# Side-chain substitutions in a nanobody against methionine–tRNA ligase

The target is methionine–tRNA ligase, the enzyme that attaches methionine to its tRNA. The sequence used here may represent a single domain.

Target sequence: MEEAPVEEKKEEIPTEATYSDFAKLELKVGLVKSAEILEKSEKLLRLTVDFGTEERQVLSGIRKFYSPEDVVGKKFVFVTNLQRRKIMGLESQAMIMAAEDENGIVLLQPEKDITPGSKVC

The binder is a nanobody of 123 residues, with three variable loops (CDR1, CDR2 and CDR3) on a conserved framework.

Starting sequence: EVQLLESGGGEVQPGGSLRLSCAASGFTFSSSNSSWYRQAPGKQREWVSTITSGDDAYYAESVKGRFTISRDNAKNTLYLQMSSLRAEDTAVYYCAKTVPVELGRRRPPERYWGQGTLVTVKP

A model of the two together, with the target as the first chain:
């Protein structure tokens, strides 16, 4: 029976994350070793990303704003523990992080040089 | 004005070698990533190799171990040394430079291309 929450106008509780919520995400710095267009997609780049102890394939819809030479040899922030998904028959094994505004997207990079695979916290 | 001039293409036998050059004016190769691309008949232009301002080199899987990118900053020239050439390497090769978009603009960066130099590897 719902009772206490009904007493007058129920205010929407602000969405707050706990540190435990944040800690569920694995965020790491990755170095892009190669990038390829996919002929059947106008939006996707297929990245090979070095995380220090392993390399992963990443599919990302950044092609409108980024070409292979824009990302190869550079370090970006990735989420590495999302459920993996298949896109066009290929597995995407991490998600590259970006900021977005009305003009498009911008990929997120470490402010200074850092080792691939470094934890982001 | 930015200009890129590729040279060094030609016909070779399988297993042969060629060295491509790209002379630049209007910008400096050492200031940002510089790349080679290629386009085979009927295909989209594909990335081949990039050298960073820090001299780190990166390659597409199809050319690793056979191609070497390098840069001569004194001559402002980008190179691609190709060896163990195969029929599938036949393409027009382009050097490319991406000019950073000005702050506050997040449109696709402008890429400058040369006219290309044809590499033909005989069957």
């Amino acid at each position: 029976m719902e009772e206490a929450p009904v007493e007058e106008k129920k205010e929407e509780i602000p969405t707050e994350a706990t540190y435990s919520d944040f800690a569920k995400l694995e965020l790491k710095v990755g170095l892009v070793k190669s990038a390829e267009i996919l002929e059947k997609s106008e939006k996707l780049l297929r990245l090979t990303v070095d995380f220090g102890t392993e390399e992963r394939q990443v599919l990302s819809g950044i092609r409108k704003f980024y070409s292979p030479e824009d990302v190869v040899g550079k370090k970006f922030v990735f989420v590495t523990n999302l459920q993996r998904r298949k896109i066009m028959g290929l597995e995407s094994q991490a998600m590259i992080m970006a900021a977005e505004d009305e003009n498009g997207i911008v990929l997120l990079q470490p402010e200074k040089d850092i080792t691939p695979g470094s934890k982001v916290c | 004005e930015v200009q890129l001039l590729e040279s060094g293409g030609g016909e070779v036998q399988p297993g042969g070698s060629l060295r491509l050059s790209c002379a630049a004016s209007g910008f400096t190769f050492s200031s940002s990533n510089s790349s080679w691309y290629r386009q085979a008949p009927g295909k989209q232009r594909e990335w081949v190799s990039t050298i960073t301002s820090g001299d780190d080199a990166y390659y597409a899987e199809s050319v690793k171990g056979r191609f070497t990118i390098s840069r001569d900053n004194a001559k402002n020239t980008l190179y691609l040394q190709m060896s163990s050439l195969r029929a599938e390497d036949t393409a027009v090769y382009y050097c490319a430079k991406t000019v950073p978009v000005e702050l506050g603009r997040r449109r696709p960066p402008e890429r400058y291309w040369g006219q290309g130099t044809l590499v033909t590897v005989k069957p």

The site on the target includes a strand from Val32 to Glu36, a loop from Arg63 to Ser67, and a short helix bearing the acidic Glu69 and Asp70. It also takes in Val72, Gly73 and a patch between Asp101 and Val106. Numbering is sequential along each chain and follows no antibody scheme.

All structures and binding effects are computed rather than measured. Each step alters the current lead, the best design so far, and is compared with it.

## 1. Position 106 in CDR3

Could changing arginine 106 to tyrosine weaken the interaction with the target? Yes, it is predicted to weaken it greatly.

Binder Arg106 forms a salt bridge with target Asp101 and rests against target Asn103 and Val106. The tyrosine variant cannot be placed reliably, so its contacts are unknown. A neutral ring cannot form the salt bridge, which may explain the loss.

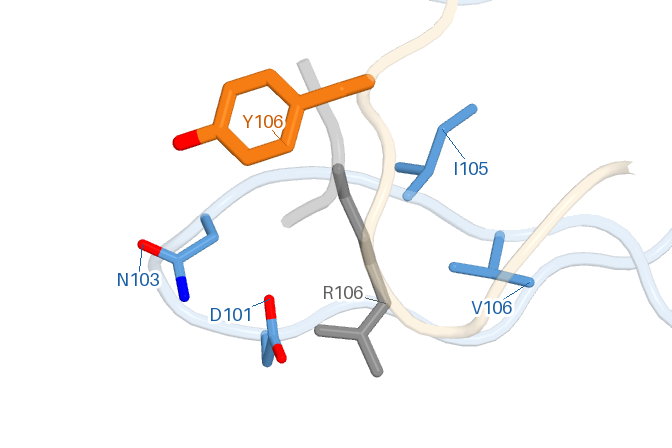
Arginine 106 to tyrosine, with the old side chain in gray, the new one in orange, and target Asp101, Asn103 and Val106 in blue. In every panel, a dashed line is a polar contact in that particular model; the description keeps to bonds found in a majority of the models.

## 2. Position 98 in CDR3

Does the threonine 98 to glutamate variant hold the target more tightly? Seemingly not; its predicted grip loosens sharply.

Binder Thr98 hydrogen-bonds to target Glu69. No dependable structure emerges for the variant, but glutamate would bring one negative charge close to another, making repulsion a plausible cause.

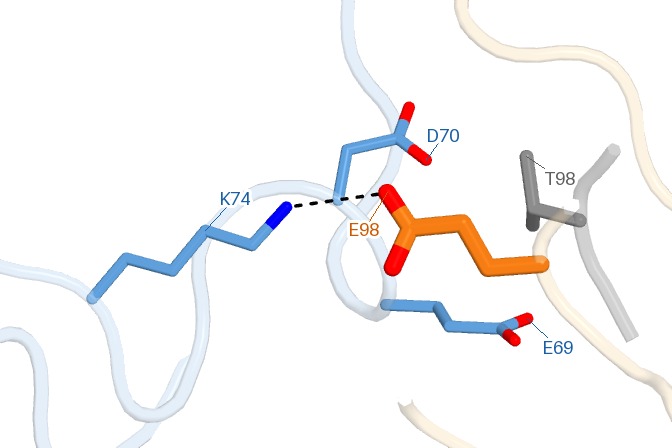
Threonine 98 to glutamate, with target Glu69, Asp70 and Lys74.

## 3. Position 35 in CDR1

How does the serine 35 to lysine substitution alter the interaction? The modelled interaction is greatly diminished.

Binder Ser35 sits against target Glu69. Lysine offers a complementary charge, yet the variant's position on the target becomes uncertain. Its long side chain may not fit where serine does.

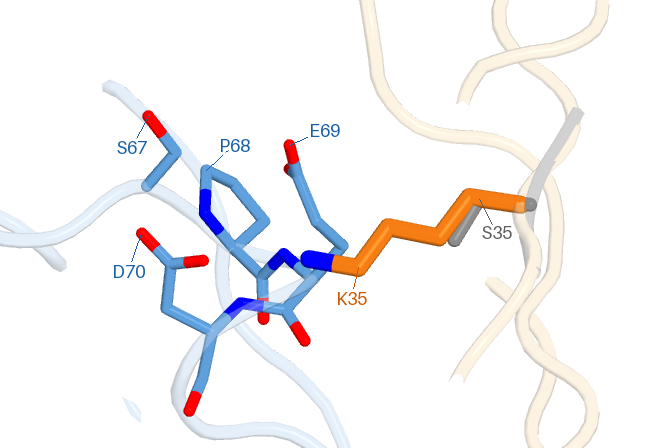
Serine 35 to lysine, overlaid on the earlier design's pose, with target Ser67 through Asp70.

## 4. Position 58 in CDR2

Does changing tyrosine 58 to leucine reduce affinity? Yes, predicted affinity falls steeply.

Binder Tyr58 lies against target Lys33, Val72 and Gly73. The variant yields no trustworthy contacts. Leucine is hydrophobic but shorter and branched, so this surface may need a particular shape as well as nonpolar contact.

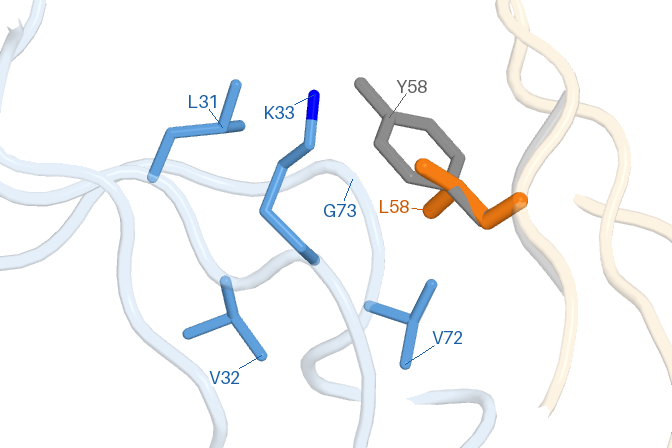
Tyrosine 58 to leucine, overlaid on the earlier design's pose, with target Lys33, Val72 and Gly73.

## 5. Position 52 in CDR2

Could changing threonine 52 to tyrosine weaken the interaction? Yes, much weaker binding is expected.

Binder Thr52 only grazes target Gly73. A larger residue could in principle add contact, but the variant has no well-defined placement. Crowding is possible, though the contacts do not establish a cause.

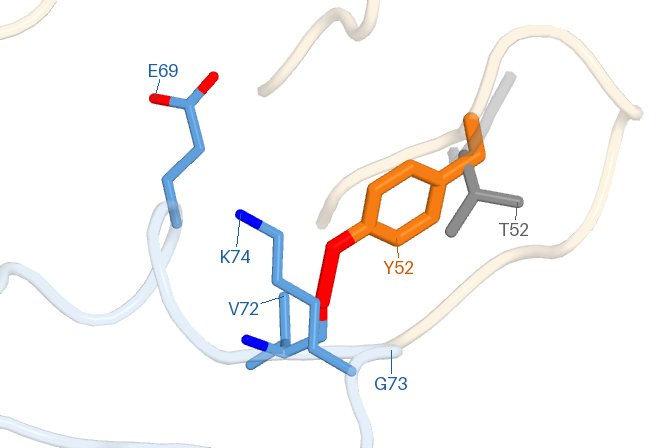
Threonine 52 to tyrosine, with target Glu69, Val72, Gly73 and Lys74.

## 6. Position 98 in CDR3

Does the threonine 98 to valine variant hold the target more tightly? Seemingly not; its modelled grip loosens.

Valine keeps threonine's size but replaces the hydroxyl, which bonds to target Glu69, with a methyl group. The new arrangement is uncertain. A wholly nonpolar side chain may be a poor neighbor for that carboxylate.

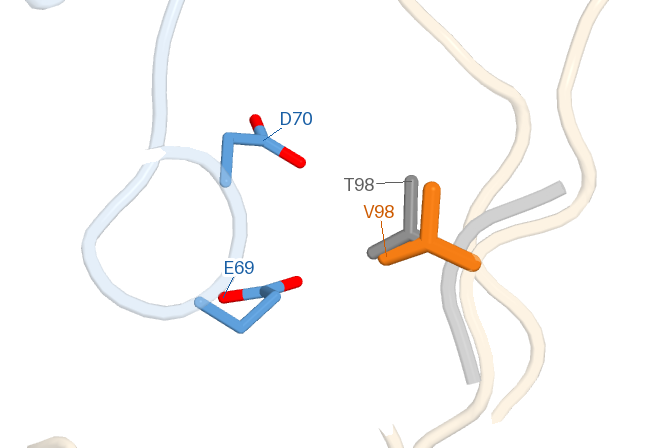
Threonine 98 to valine, with target Glu69 and Asp70.

## 7. Position 33 in CDR1

How does the asparagine 33 to alanine substitution alter the interaction? The computed interaction is diminished.

Binder Asn33 hydrogen-bonds to the backbone of target Glu69 and Val72. Alanine's methyl group cannot do this, which probably contributes, although the variant's own contacts are unresolved.

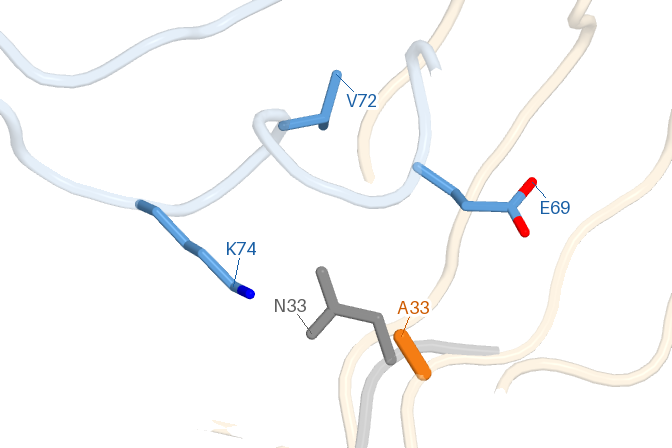
Asparagine 33 to alanine, with target Glu69, Val72 and Lys74.

## 8. Position 58 in CDR2

Does changing tyrosine 58 to serine reduce affinity? Yes, a large decrease is predicted.

Serine retains a hydroxyl but lacks the ring that covers target Lys33, Val72 and Gly73. The complex cannot be modelled with confidence. A hydroxyl on so short a side chain apparently cannot replace tyrosine's packing.

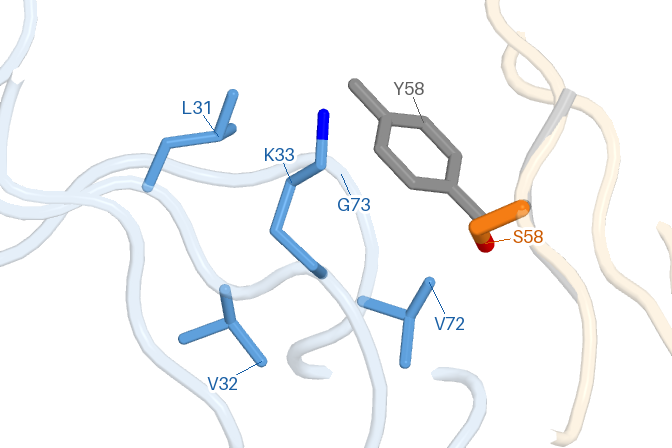
Tyrosine 58 to serine, overlaid on the earlier design's pose, with target Lys33, Val72 and Gly73.

## 9. Positions 101 and 111 in CDR3

Could changing valine 101 to arginine and arginine 111 to histidine weaken the interaction? Unlikely; together they are predicted to strengthen it greatly.

Binder Arg111 hydrogen-bonds to target Ser67 and forms a salt bridge with target Glu69. His111 instead hydrogen-bonds to Glu69 and presses against it, while binder Pro109 gains contact with target Tyr66 and Ser67. Neither residue at binder position 101 touches the target consistently at this step.

The compact histidine may let the loop settle closer, and Arg101 may suit the acidic surroundings, but neither substitution can be credited alone. Both are carried forward in the current lead.

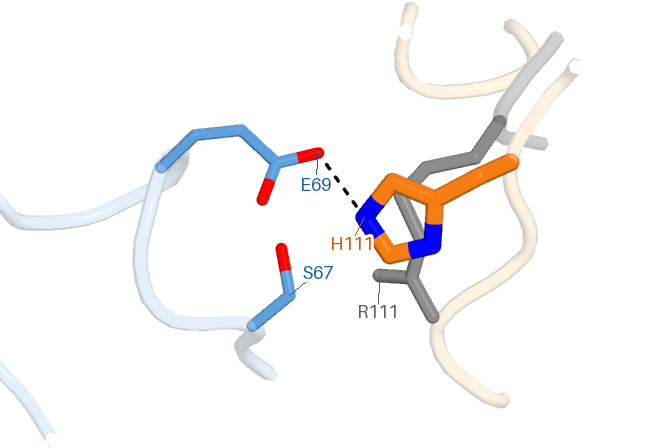
Arginine 111 to histidine, with target Ser67 and Glu69.

## 10. Position 104 in CDR3

Does the glycine 104 to arginine variant hold the target more tightly? Seemingly yes; its predicted grip tightens.

Binder Gly104 makes no lasting contact, whereas Arg104 reaches target Asp70 and forms a salt bridge. The binder's framework also gains packing: Glu46 against target Ile37, Trp47 against target Ala35, and Ala60 against target Glu36. The new charge pair plausibly helps seat the whole nanobody. Arg104 joins the current lead.

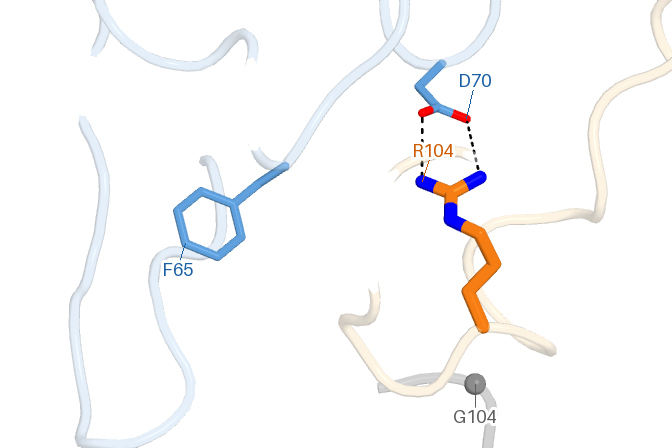
Glycine 104 to arginine, with the old binder overlaid on the new pose beside target Phe65 and Asp70.

## 11. Position 109 in CDR3

How does the proline 109 to leucine substitution alter the interaction? The predicted interaction is severely diminished.

Binder Pro109 nestles against target Phe65, Tyr66 and Ser67, of which leucine touches only Ser67. Binder Gln44 and Glu46 lose their packing with target Ile37, and Gln44 loses a hydrogen bond to the backbone of target Glu39. A bond gained between binder Asn33 and the backbone of target Val72 does not compensate. Proline's rigid ring may hold CDR3 in a shape that matches the target loop.

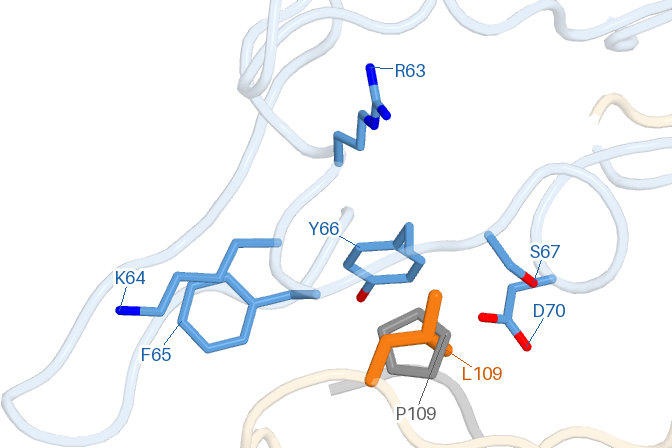
Proline 109 to leucine, with target Phe65, Tyr66 and Ser67.

## 12. Position 58 in CDR2

Does changing tyrosine 58 to tryptophan reduce affinity? Yes, computed affinity drops sharply.

Tryptophan keeps the contacts with target Lys33, Val72 and Gly73 and adds Leu31, while binder Thr50 meets target Glu69. However, binder Gln44 and Glu46 lose contact with target Ile37, as does binder Ala60 with target Glu36. The larger ring may shift the nanobody, gaining local contact at the framework's expense.

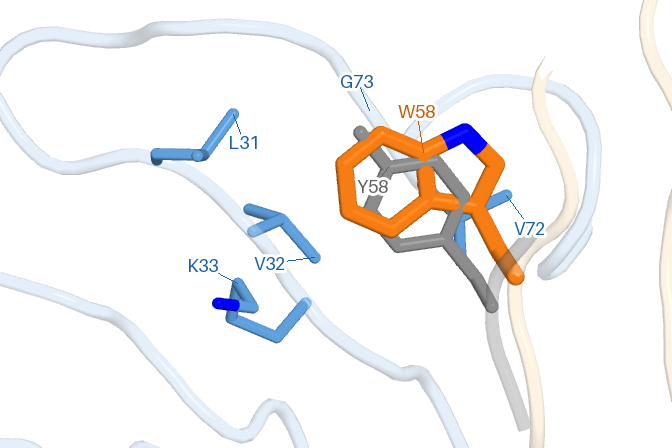
Tyrosine 58 to tryptophan, with target Leu31, Lys33, Val72 and Gly73.

## 13. Position 58 in CDR2

Could changing tyrosine 58 to proline weaken the interaction? Yes, it is expected to weaken it greatly.

No reliable arrangement is found for this variant. Proline probably cannot span target Lys33, Val72 and Gly73 as tyrosine does, and it may also distort the binder's backbone.

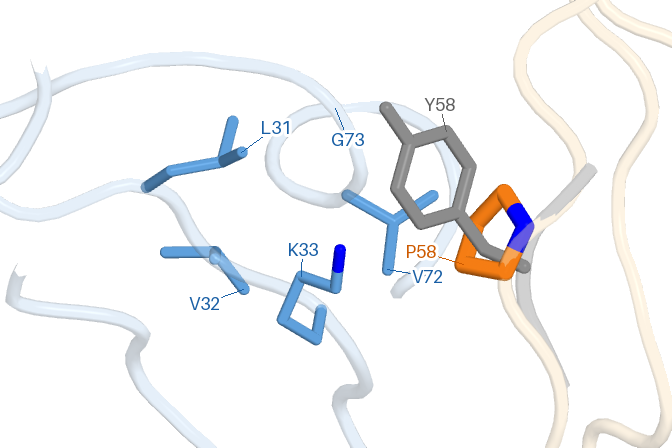
Tyrosine 58 to proline, overlaid on the earlier design's pose, with target Lys33, Val72 and Gly73.

## 14. Position 58 in CDR2

Does the tyrosine 58 to glutamine variant hold the target more tightly? Seemingly not; its modelled grip is far looser.

Where this variant sits is unclear. Flexible, polar glutamine presumably makes a poor replacement for a rigid ring lying across target Lys33, Val72 and Gly73.

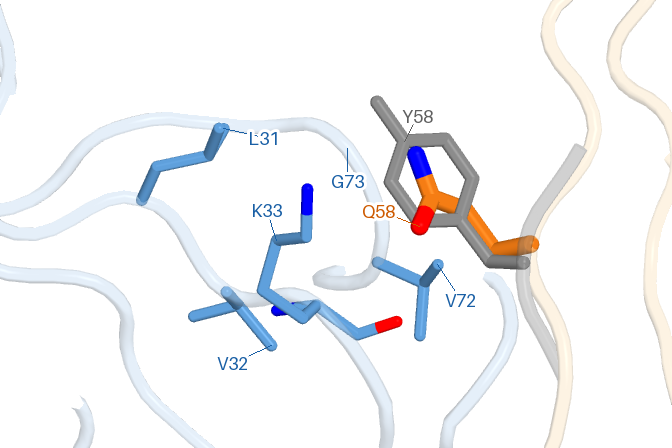
Tyrosine 58 to glutamine, with target Lys33, Val72 and Gly73.

## 15. Position 98 in CDR3

How does the threonine 98 to serine substitution alter the interaction? The predicted interaction is enhanced.

Binder Thr98 both touches and hydrogen-bonds to target Glu69, while serine keeps only the packing. Binder Asn33 also loses its bond to that residue's backbone, but binder Glu61 gains one to target Ser34.

These contacts do not fully explain the gain, and threonine's hydrogen bond appears dispensable. Taken with glutamate and valine, the result suggests a preference for a small, polar, uncharged residue. Ser98 joins the current lead.

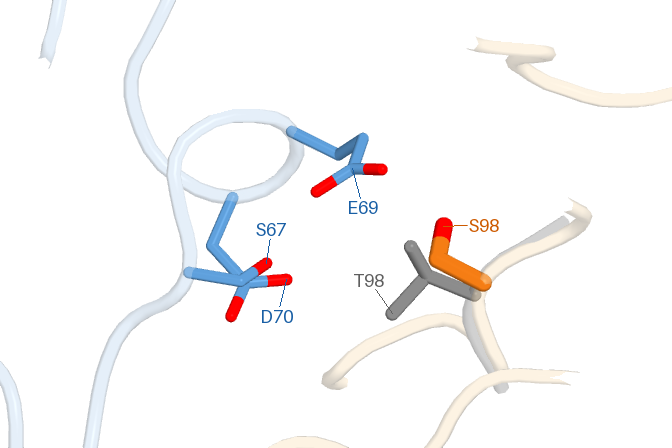
Threonine 98 to serine, with target Ser67, Glu69 and Asp70.

## 16. Position 106 in CDR3

Does changing arginine 106 to leucine reduce affinity? Yes, predicted affinity is far lower.

Binder Arg106 pairs with target Asp101, touches target Asn103 and Val106, and hydrogen-bonds to the backbone of target Gly104. Leucine retains only the Asn103 contact. Binder Gln44 also loses a backbone hydrogen bond to target Glu39, and binder Glu61 loses its bond to target Ser34 and its packing with target Thr48. As with tyrosine, the likely cause is the loss of arginine's charge and reach.

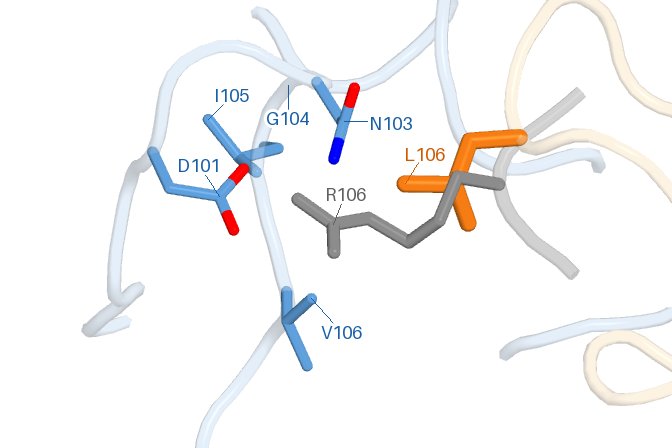
Arginine 106 to leucine, with target Asp101, Asn103, Gly104 and Val106.

## 17. Position 105 in CDR3

Could changing arginine 105 to lysine weaken the interaction? Unlikely; it is predicted to stay similar.

Neither side chain makes persistent contact with the target, and both are positive, which probably explains the indifference. The current lead keeps Arg105.

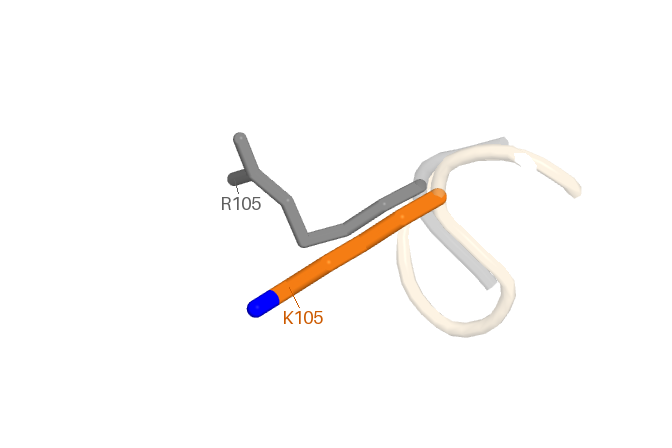
Arginine 105 to lysine, with no target residue close enough to be drawn.

## What this target wants from a binder

The best design is the lead from step 15, predicted to bind far better than the start and modelled with a confident interface. It carries threonine 98 to serine, valine 101 to arginine, glycine 104 to arginine and arginine 111 to histidine.

Final sequence: EVQLLESGGGEVQPGGSLRLSCAASGFTFSSSNSSWYRQAPGKQREWVSTITSGDDAYYAESVKGRFTISRDNAKNTLYLQMSSLRAEDTAVYYCAKSVPRELRRRRPPEHYWGQGTLVTVKP

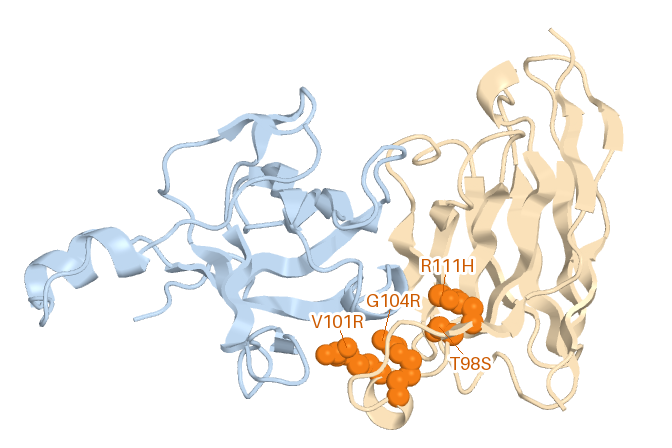
The whole final complex, with the target in pale blue, the binder in pale orange, and side chains that differ from the start as orange spheres.

The predictions favor long, positive CDR3 side chains that reach acidic partners: binder Arg106 for target Asp101, and binder Arg104 for target Asp70. They also favor a rigid proline at binder position 109, against target Phe65 to Ser67. In the final model, binder Arg101 hydrogen-bonds to target Tyr66 and the backbone of target Phe65 and Ile105, although its benefit is never separated from that of binder His111.

Around target Glu69, the preference is for polar side chains of the appropriate size. Binder Ser35, Tyr37 and His111 hydrogen-bond to it, and the small binder Ser98 packs alongside. At binder position 58, tyrosine suits target Lys33, Val72 and Gly73 better than any larger or smaller replacement tried. Binder framework residues Gln44, Glu46, Trp47, Ala60 and Glu61 extend the interface, though none is varied directly.

The predictions disfavor, on the binder, neutral replacements at 106, acidic or nonpolar ones at 98, large ones at 35 or 52, and alanine at 33. They also argue against extra local contact that comes at the cost of framework packing.